# Tuning a nanobody against a PqqD family protein

The target, a PqqD family protein from the Asgard group: MDLDVRPIHSGQRVGLELSRRQIVLKNEEGDTKEVAPLVYVVWRKCNSENTVNDLIEYCVDRTRKSKEFISGIVFDILKDLKNTGFLEY

The starting nanobody, numbered sequentially along its chain: QVQLQESGGGSVQAGGSLKLSCAASGRISSKYDMGWFRQAPGQDREFVATISRSGSTYYADSVKGRFTISRDNAKNTGYLQMNSLKPEDTAVYYCAAYLRASNSFAVLSAYWGQGTQVTVSS

Folding the sequences together gives this model.
Amino acid sequence: MDLDVRPIHSGQRVGLELSRRQIVLKNEEGDTKEVAPLVYVVWRKCNSENTVNDLIEYCVDRTRKSKEFISGIVFDILKDLKNTGFLEY
Amino acid sequence: QVQLQESGGGSVQAGGSLKLSCAASGRISSKYDMGWFRQAPGQDREFVATISRSGSTYYADSVKGRFTISRDNAKNTGYLQMNSLKPEDTAVYYCAAYLRASNSFAVLSAYWGQGTQVTVSS
């Protein structure tokens, strides 16, 4: 993953699933998915101004976990959101 | 557009069998884990079974020994074989596909099917 890339999200939040504590997103193709709160925060911050490294550092600061562990999670998040039509990079 | 499509539901007498299918299409890949949940009227959605992308399985105690989850990655389809059905198995059965982080068990995202009715009469 190129850390200097600046992803841009697509779609919108359309709901909240309270029993599973998940956020519901809908992409421009009309597909919906439930995402964990951290996934939602990363997705919202994909605004063409934050680099992948910026996203990692934000999540490290928020979770207080190692950069190595968080980088793996952020990469998984970004790849899945792109592959399922919720962001581009 | 529907990303998960359940089939195979219906009515059966107690002691009978049904096989549910869940076809994943579009952007849902075989790298997702698959699972089955069910919901009876007035109840919370309850876990039934899950199968990982590598084939590892896990079952709720209430169905262990009677239900078998499987998947065919070439067809991107999951299955739930339900044997020795009881009236208390009556519910809408939902397929789910979910992504877990590669370095933990945390669920990052999920898709849900629309559900298929299973009715077991005594």
């Amino acid at each position: 993953m190129d850390l200097d890339v600046r992803p841009i999200h697509s779609g919108q939040r359309v709901g909240l699933e309270l029993s599973r504590r998940q956020i519901v997103l809908k992409n421009e193709e009309g597909d919906t998915k439930e995402v964990a709160p951290l996934v939602y925060v990363v997705w919202r911050k994909c605004n063409s101004e934050n680099t992948v490294n910026d996203l990692i550092e934000y999540c490290v600061d928020r979770t207080r976990k190692s950069k190595e562990f968080i980088s793996g999670i952020v990469f998984d998040i970004l790849k899945d959101l792109k592959n399922t039509g919720f962001l581009e990079y | 557009q529907v990303q998960l499509q359940e089939s195979g539901g219906g009515s059966v007498q107690a002691g009978g069998s049904l096989k549910l299918s869940c076809a994943a299409s579009g952007r849902i890949s075989s790298k997702y884990d698959m699972g089955w949940f069910r919901q009876a009227p007035g109840q919370d959605r309850e876990f039934v079974a899950t199968i990982s992308r590598s084939g590892s399985t896990y079952y709720a105690d209430s169905v262990k020994g009677r239900f078998t989850i499987s998947r065919d990655n070439a067809k991107n389809t999951g299955y739930l074989q339900m044997n020795s059905l009881k009236p208390e198995d009556t519910a809408v059965y939902y397929c789910a596909a979910y992504l877990r982080a590669s370095n933990s068990f945390a669920v990052l995202s999920a898709y849900w099917g629309q559900g298929t009715q299973v009715t077991v009469s005594s």

All structures and binding outcomes here are computed predictions, not measurements.

## Mutant 1: Y58N + S109I

With Y58N + S109I, the binder is expected to bind far less tightly than the starting design. In CDR3, S109 lies against target K33 and V35 and hydrogen-bonds to target D80, while Y58 in CDR2 has no steady contact. Isoleucine is bulkier and lacks the hydroxyl, which may explain why no reliable complex emerges.

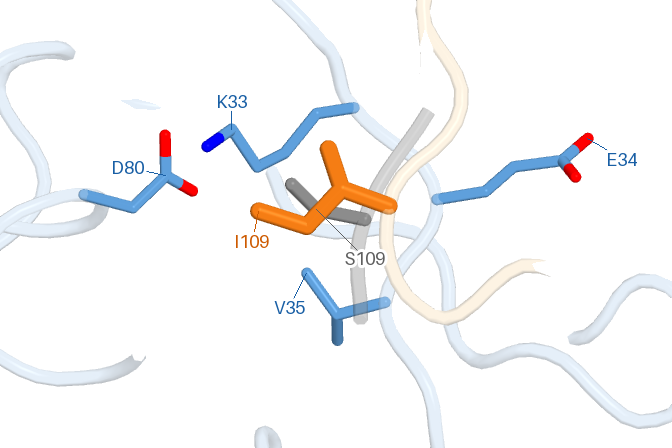
S109I overlaid on the earlier pose, with the old side chain gray, the new one orange, and target K33, E34, V35 and D80 blue. Each close-up shows one of several predicted models, with close polar atoms joined by dashes; some don't hold up in repeat predictions, and the text doesn't count them.

## Mutant 2: Y32F + N103Y + A110H

The predicted affinity of Y32F + N103Y + A110H sinks far below that of the starting design. Originally, Y32 in CDR1 hydrogen-bonds to target D80, while N103 and A110 in CDR3 bond to the backbone of target F69 and E34, respectively. Phenylalanine removes a hydroxyl and the other replacements add bulky rings, so any could be responsible.

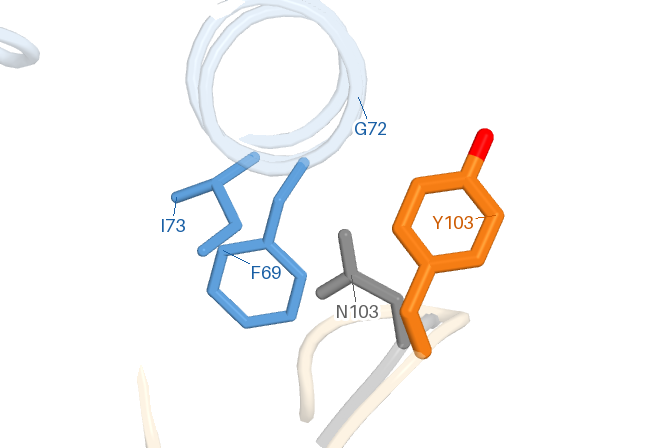
N103Y beside target F69, G72 and I73.

## Mutant 3: N103F + A110D

Modeling suggests that N103F + A110D greatly loosens binding relative to the starting design. Phenylalanine cannot reproduce asparagine's side-chain hydrogen bonding, and aspartate would put a negative charge near target E34. Without a dependable bound structure, both explanations remain inferences.

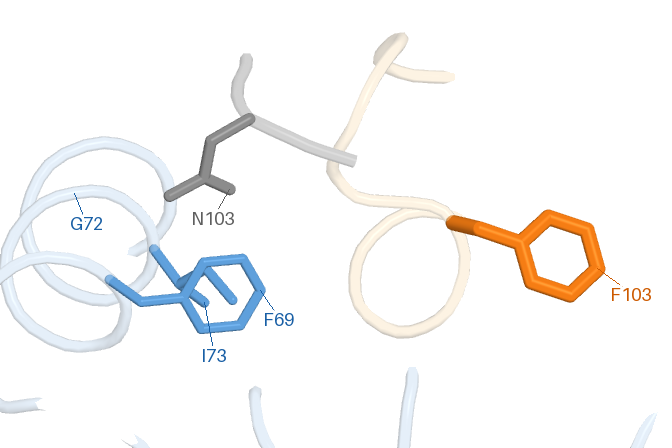
N103F overlaid on the earlier pose, near target F69, G72 and I73.

## Mutant 4: L99R + L108F

L99R + L108F is predicted to reduce affinity sharply compared with the starting design. Both leucines belong to CDR3: L99 rests against target D80, and L108 nestles against target V39 and I77 while pairing with the backbone of A36. Arginine might seem to suit D80, but the mutant finds no convincing placement, perhaps because one or both larger side chains do not fit.

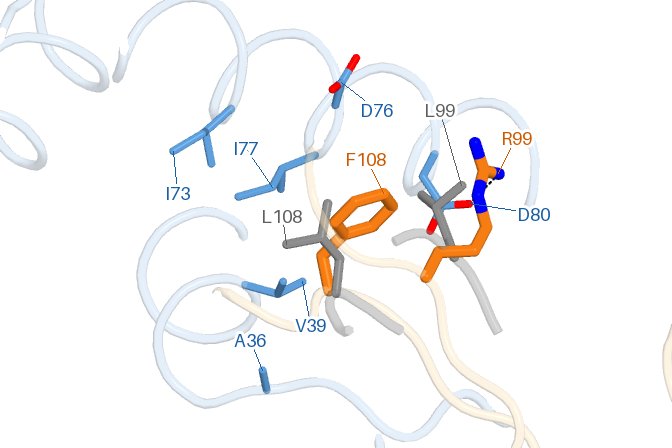
L99R + L108F among target A36, V39, I77 and D80.

## Mutant 5: N103D + A110I

With N103D + A110I, binding is expected to be much weaker than in the starting design. Aspartate keeps asparagine's shape but cannot donate a hydrogen bond to the backbone of target F69. Branched isoleucine may also hinder backbone pairing with target E34, though the modeled arrangement is too uncertain to tell.

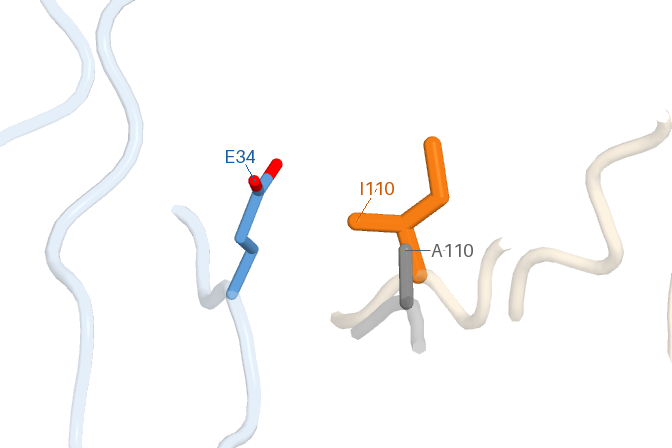
A110I next to target E34.

## Mutant 6: S104T + L108E

The computed affinity of S104T + L108E falls far below that of the starting design, with no trustworthy bound structure. S104 in CDR3 touches target F69, and threonine adds only a methyl group. Glutamate seems the likelier problem, since pressing a charge against nonpolar target V39 and I77 is generally costly.

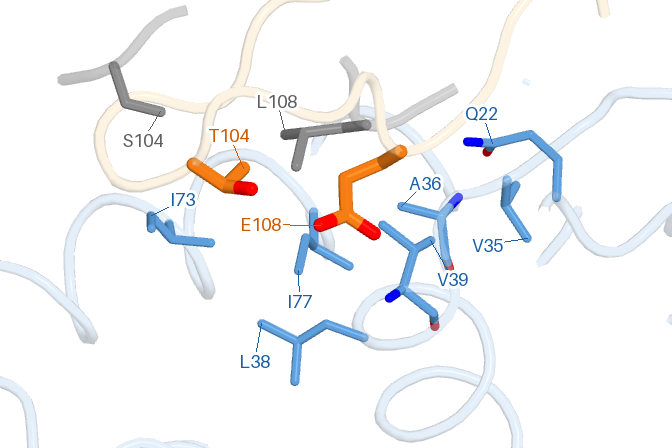
S104T + L108E overlaid on the earlier pose, with target A36, V39, I73 and I77.

## Mutant 7: R27L + N103G

Modeling suggests that R27L + N103G loosens binding severely versus the starting design. R27 in CDR1 forms a salt bridge with target E29 and lies along N83, T84 and G85. Leucine gives up the charge, and glycine deletes the side chain that meets target F69. Either loss could explain the lack of a reliable complex.

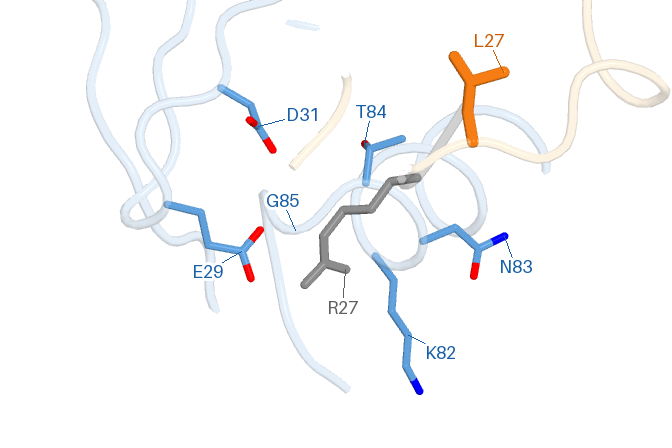
R27L overlaid on the earlier pose, near target E29, D31, N83 and T84.

## Mutant 8: S102T + S109R

S102T + S109R is predicted to reduce affinity greatly, leaving the starting design as the best design so far. These CDR3 serines hydrogen-bond to target D76 and D80, respectively. Threonine keeps a hydroxyl and arginine could pair with an acid, yet no clear binding mode results, so size may matter more than charge here.

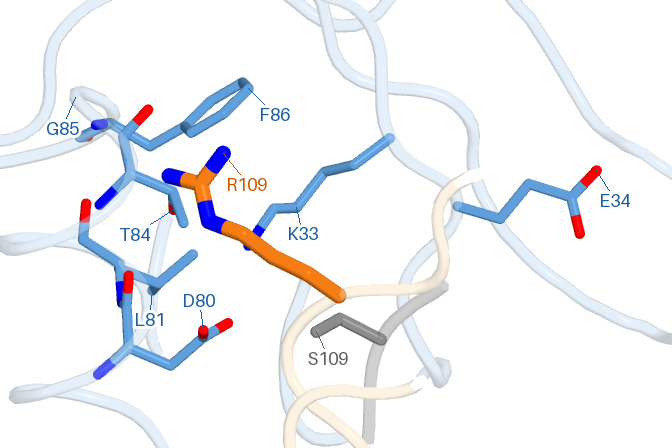
S109R overlaid on the earlier pose, among target K33, D80, T84 and F86.

## Mutant 9: R27K + S54G + F105G

With R27K + S54G + F105G, the binder is expected to bind more tightly, and this becomes the best design so far. K27 gives up arginine's packing against target N83, T84 and G85 but forms salt bridges with D31 as well as E29. That pairing may help, although the glycines could also contribute through loop shape. Neither 54 in CDR2 nor 105 in CDR3 steadily touches the target before or after.

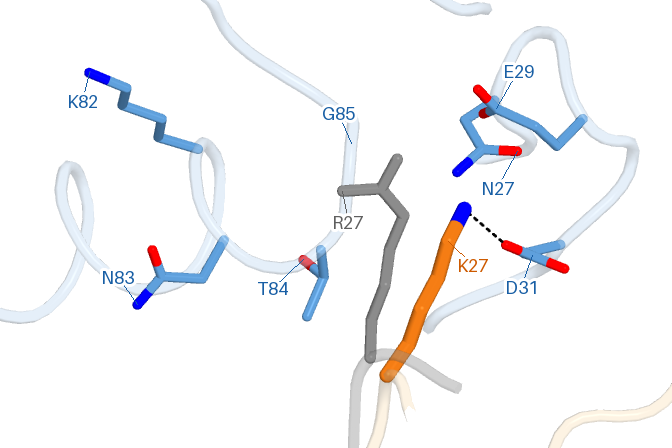
R27K with target E29, D31, N83, T84 and G85.

## Mutant 10: K31S + Y58N

The predicted affinity of K31S + Y58N rises above that of the best design so far, and both replacements are kept. Neither binder position, 31 in CDR1 or 58 in CDR2, has a steady target partner before or after, so contacts do not explain the gain. The tolerance of Y58N here points to S109I as the likelier liability in mutant 1.

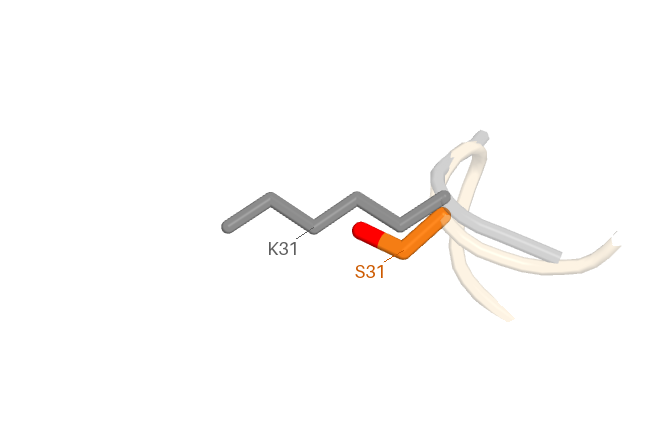
K31S, with no target residue near enough to draw.

## Mutant 11: A101D + A110I

Modeling suggests that A101D + A110I greatly loosens binding versus the best design so far, and yields no dependable complex. A101 in CDR3 only grazes target I73 and D76, where aspartate could be repelled by the acid. A110I again accompanies a large loss, though never on its own.

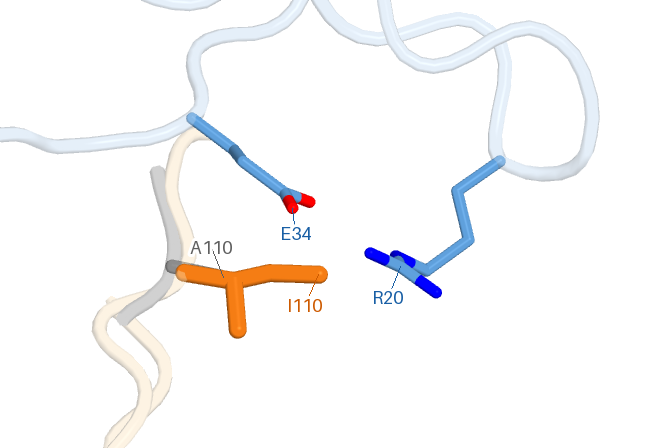
A110I near target R20 and E34.

## Mutant 12: K27R + S31D + R53W

K27R + S31D + R53W is predicted to reduce affinity compared with the best design so far. In that design, K27 pairs with target E29 and touches T84, whereas the restored arginine holds no steady contact. Binder D31 merely brushes target K79, and position 53 in CDR2 stays unengaged.

Elsewhere, binder Q3 and Y111 lose hydrogen bonds to target D31 and K33, respectively. These losses plausibly outweigh new packing between binder Y32 and target D80.

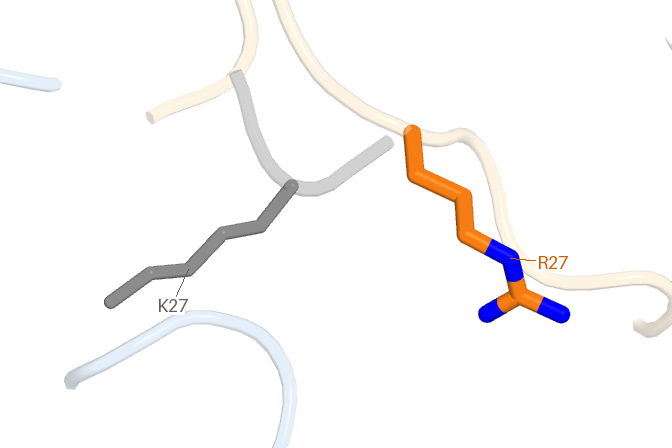
K27R with the old binder overlaid on the new pose and no target residue near enough to draw.

## Mutant 13: D33S + Y98H

With D33S + Y98H, the binder is expected to bind more tightly than the best design so far, and both replacements carry forward. Neither 33 in CDR1 nor 98 in CDR3 steadily contacts the target in either form, so the effect is probably indirect.

Binder Y32 and W112 gain packing against target D80 and R20, respectively. However, binder R45 approaches the like-charged R20, K27 leaves target T84, and Y111 loses its hydrogen bond to target K33. These mixed shifts do not clearly explain the gain.

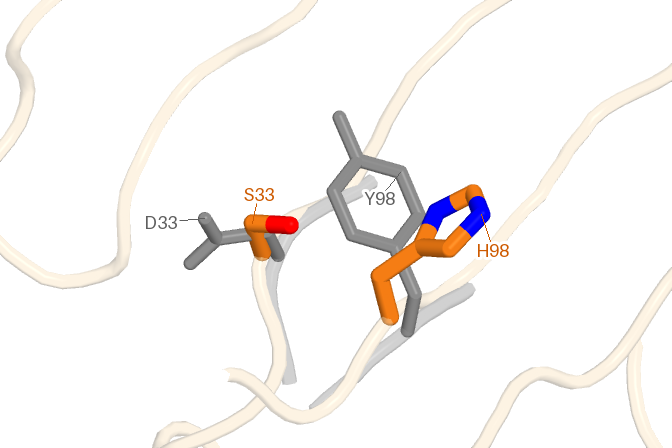
D33S + Y98H, with no target residue near enough to draw.

## Mutant 14: K27Y + L99I

The computed affinity of K27Y + L99I drops far below that of the best design so far. Tyrosine cannot keep the salt bridge that K27 now makes with target D31, and isoleucine reshapes the side chain resting on target D80. The mutant's placement is uncertain, and the effects cannot be separated.

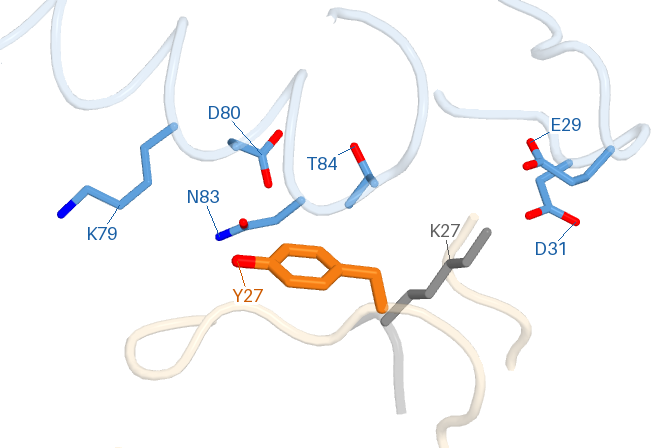
K27Y overlaid on the earlier pose, near target E29, D31, N83 and T84.

## Mutant 15: A101F + Y111R

Modeling suggests that A101F + Y111R sharply weakens binding versus the best design so far, leaving no credible complex. Y111 in CDR3 lies against target K33, so arginine would bring positive charges together. Phenylalanine at 101 may also crowd target I73 and D76.

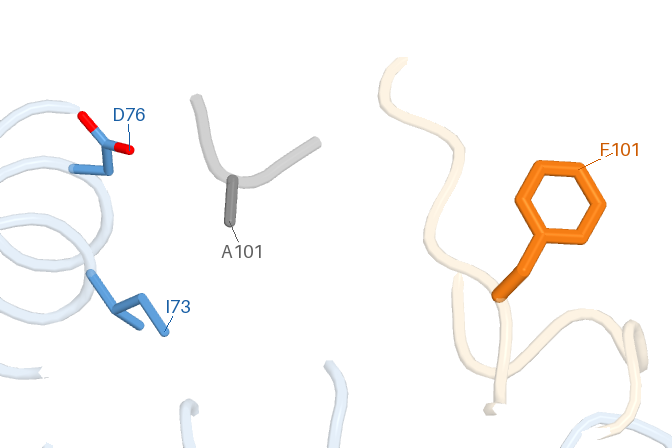
A101F overlaid on the earlier pose, beside target I73 and D76.

## Mutant 16: Y32E + A110R

Y32E + A110R is predicted to reduce affinity greatly compared with the best design so far. There, Y32 hydrogen-bonds to target K33 and D80 and leans on D80, which glutamate could repel. Arginine at 110 might attract target E34, but its bulk could disturb the backbone pairing. No reliable structure settles the question.

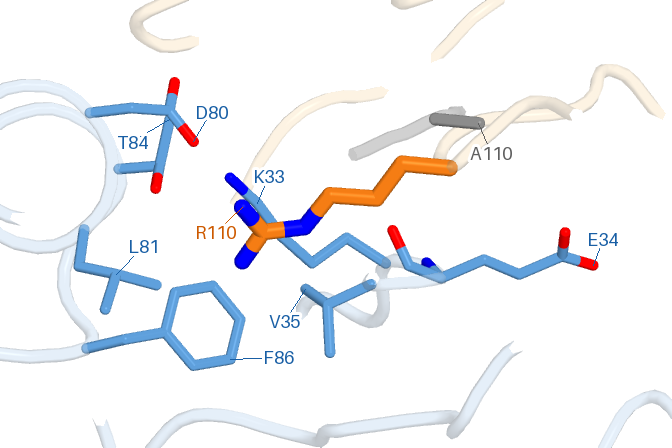
A110R overlaid on the earlier pose, among target K33, E34, V35 and D80.

## Mutant 17: K27H + N103E

With K27H + N103E, the binder is expected to bind far less tightly than the best design so far. Histidine, shorter and mostly neutral, loses the salt bridge to target D31. Binder Q3 also lets go of D31, while Q1 moves against it. E103 still touches target F69 but loses the hydrogen bond to its backbone, probably because glutamate lacks a side-chain donor. Either site could drive the decline.

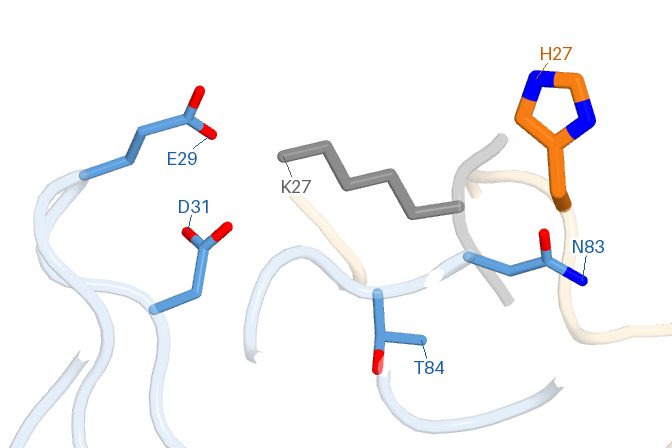
K27H with target E29, D31, N83 and T84.

## The resulting design

The best design overall is mutant 13: QVQLQESGGGSVQAGGSLKLSCAASGKISSSYSMGWFRQAPGQDREFVATISRGGSTNYADSVKGRFTISRDNAKNTGYLQMNSLKPEDTAVYYCAAHLRASNSGAVLSAYWGQGTQVTVSS

It carries R27K + K31S + D33S + S54G + Y58N + Y98H + F105G and is predicted to bind far better than the starting design, with moderate confidence in the modeled interface.

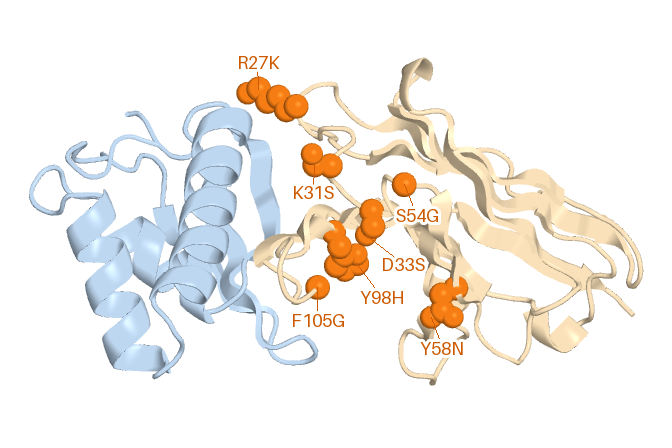
The final complex, with the target pale blue, the binder pale orange, and side chains that differ from the start as orange spheres.

## What this target wants from a binder

The predictions favor preserving the contact residues of CDR3. Small hydroxyl side chains at 102 and 109 bond to target D76 and D80, while an amide at 103 and serine at 104 meet target F69. Leucine at 108 covers nonpolar target V39 and I77, and its backbone and that of the small A110 pair with target A36 and E34. Leucine at 99 and tyrosines at 32 and 111 complete the surface around target D80 and K33.

At the edge, the predictions favor lysine at 27, facing acidic target E29 and D31, with framework Q3 and W112 bonding to target D31 and E34. Every other retained replacement lies at a loop position without steady target contact, making such sites the more promising ones to vary.

The predictions disfavor added bulk at 109 or 110, charge or a large ring at 108, and loss of the amide at 103 or the positive charge at 27. Because every mutant combines replacements, these preferences for individual positions remain inferences.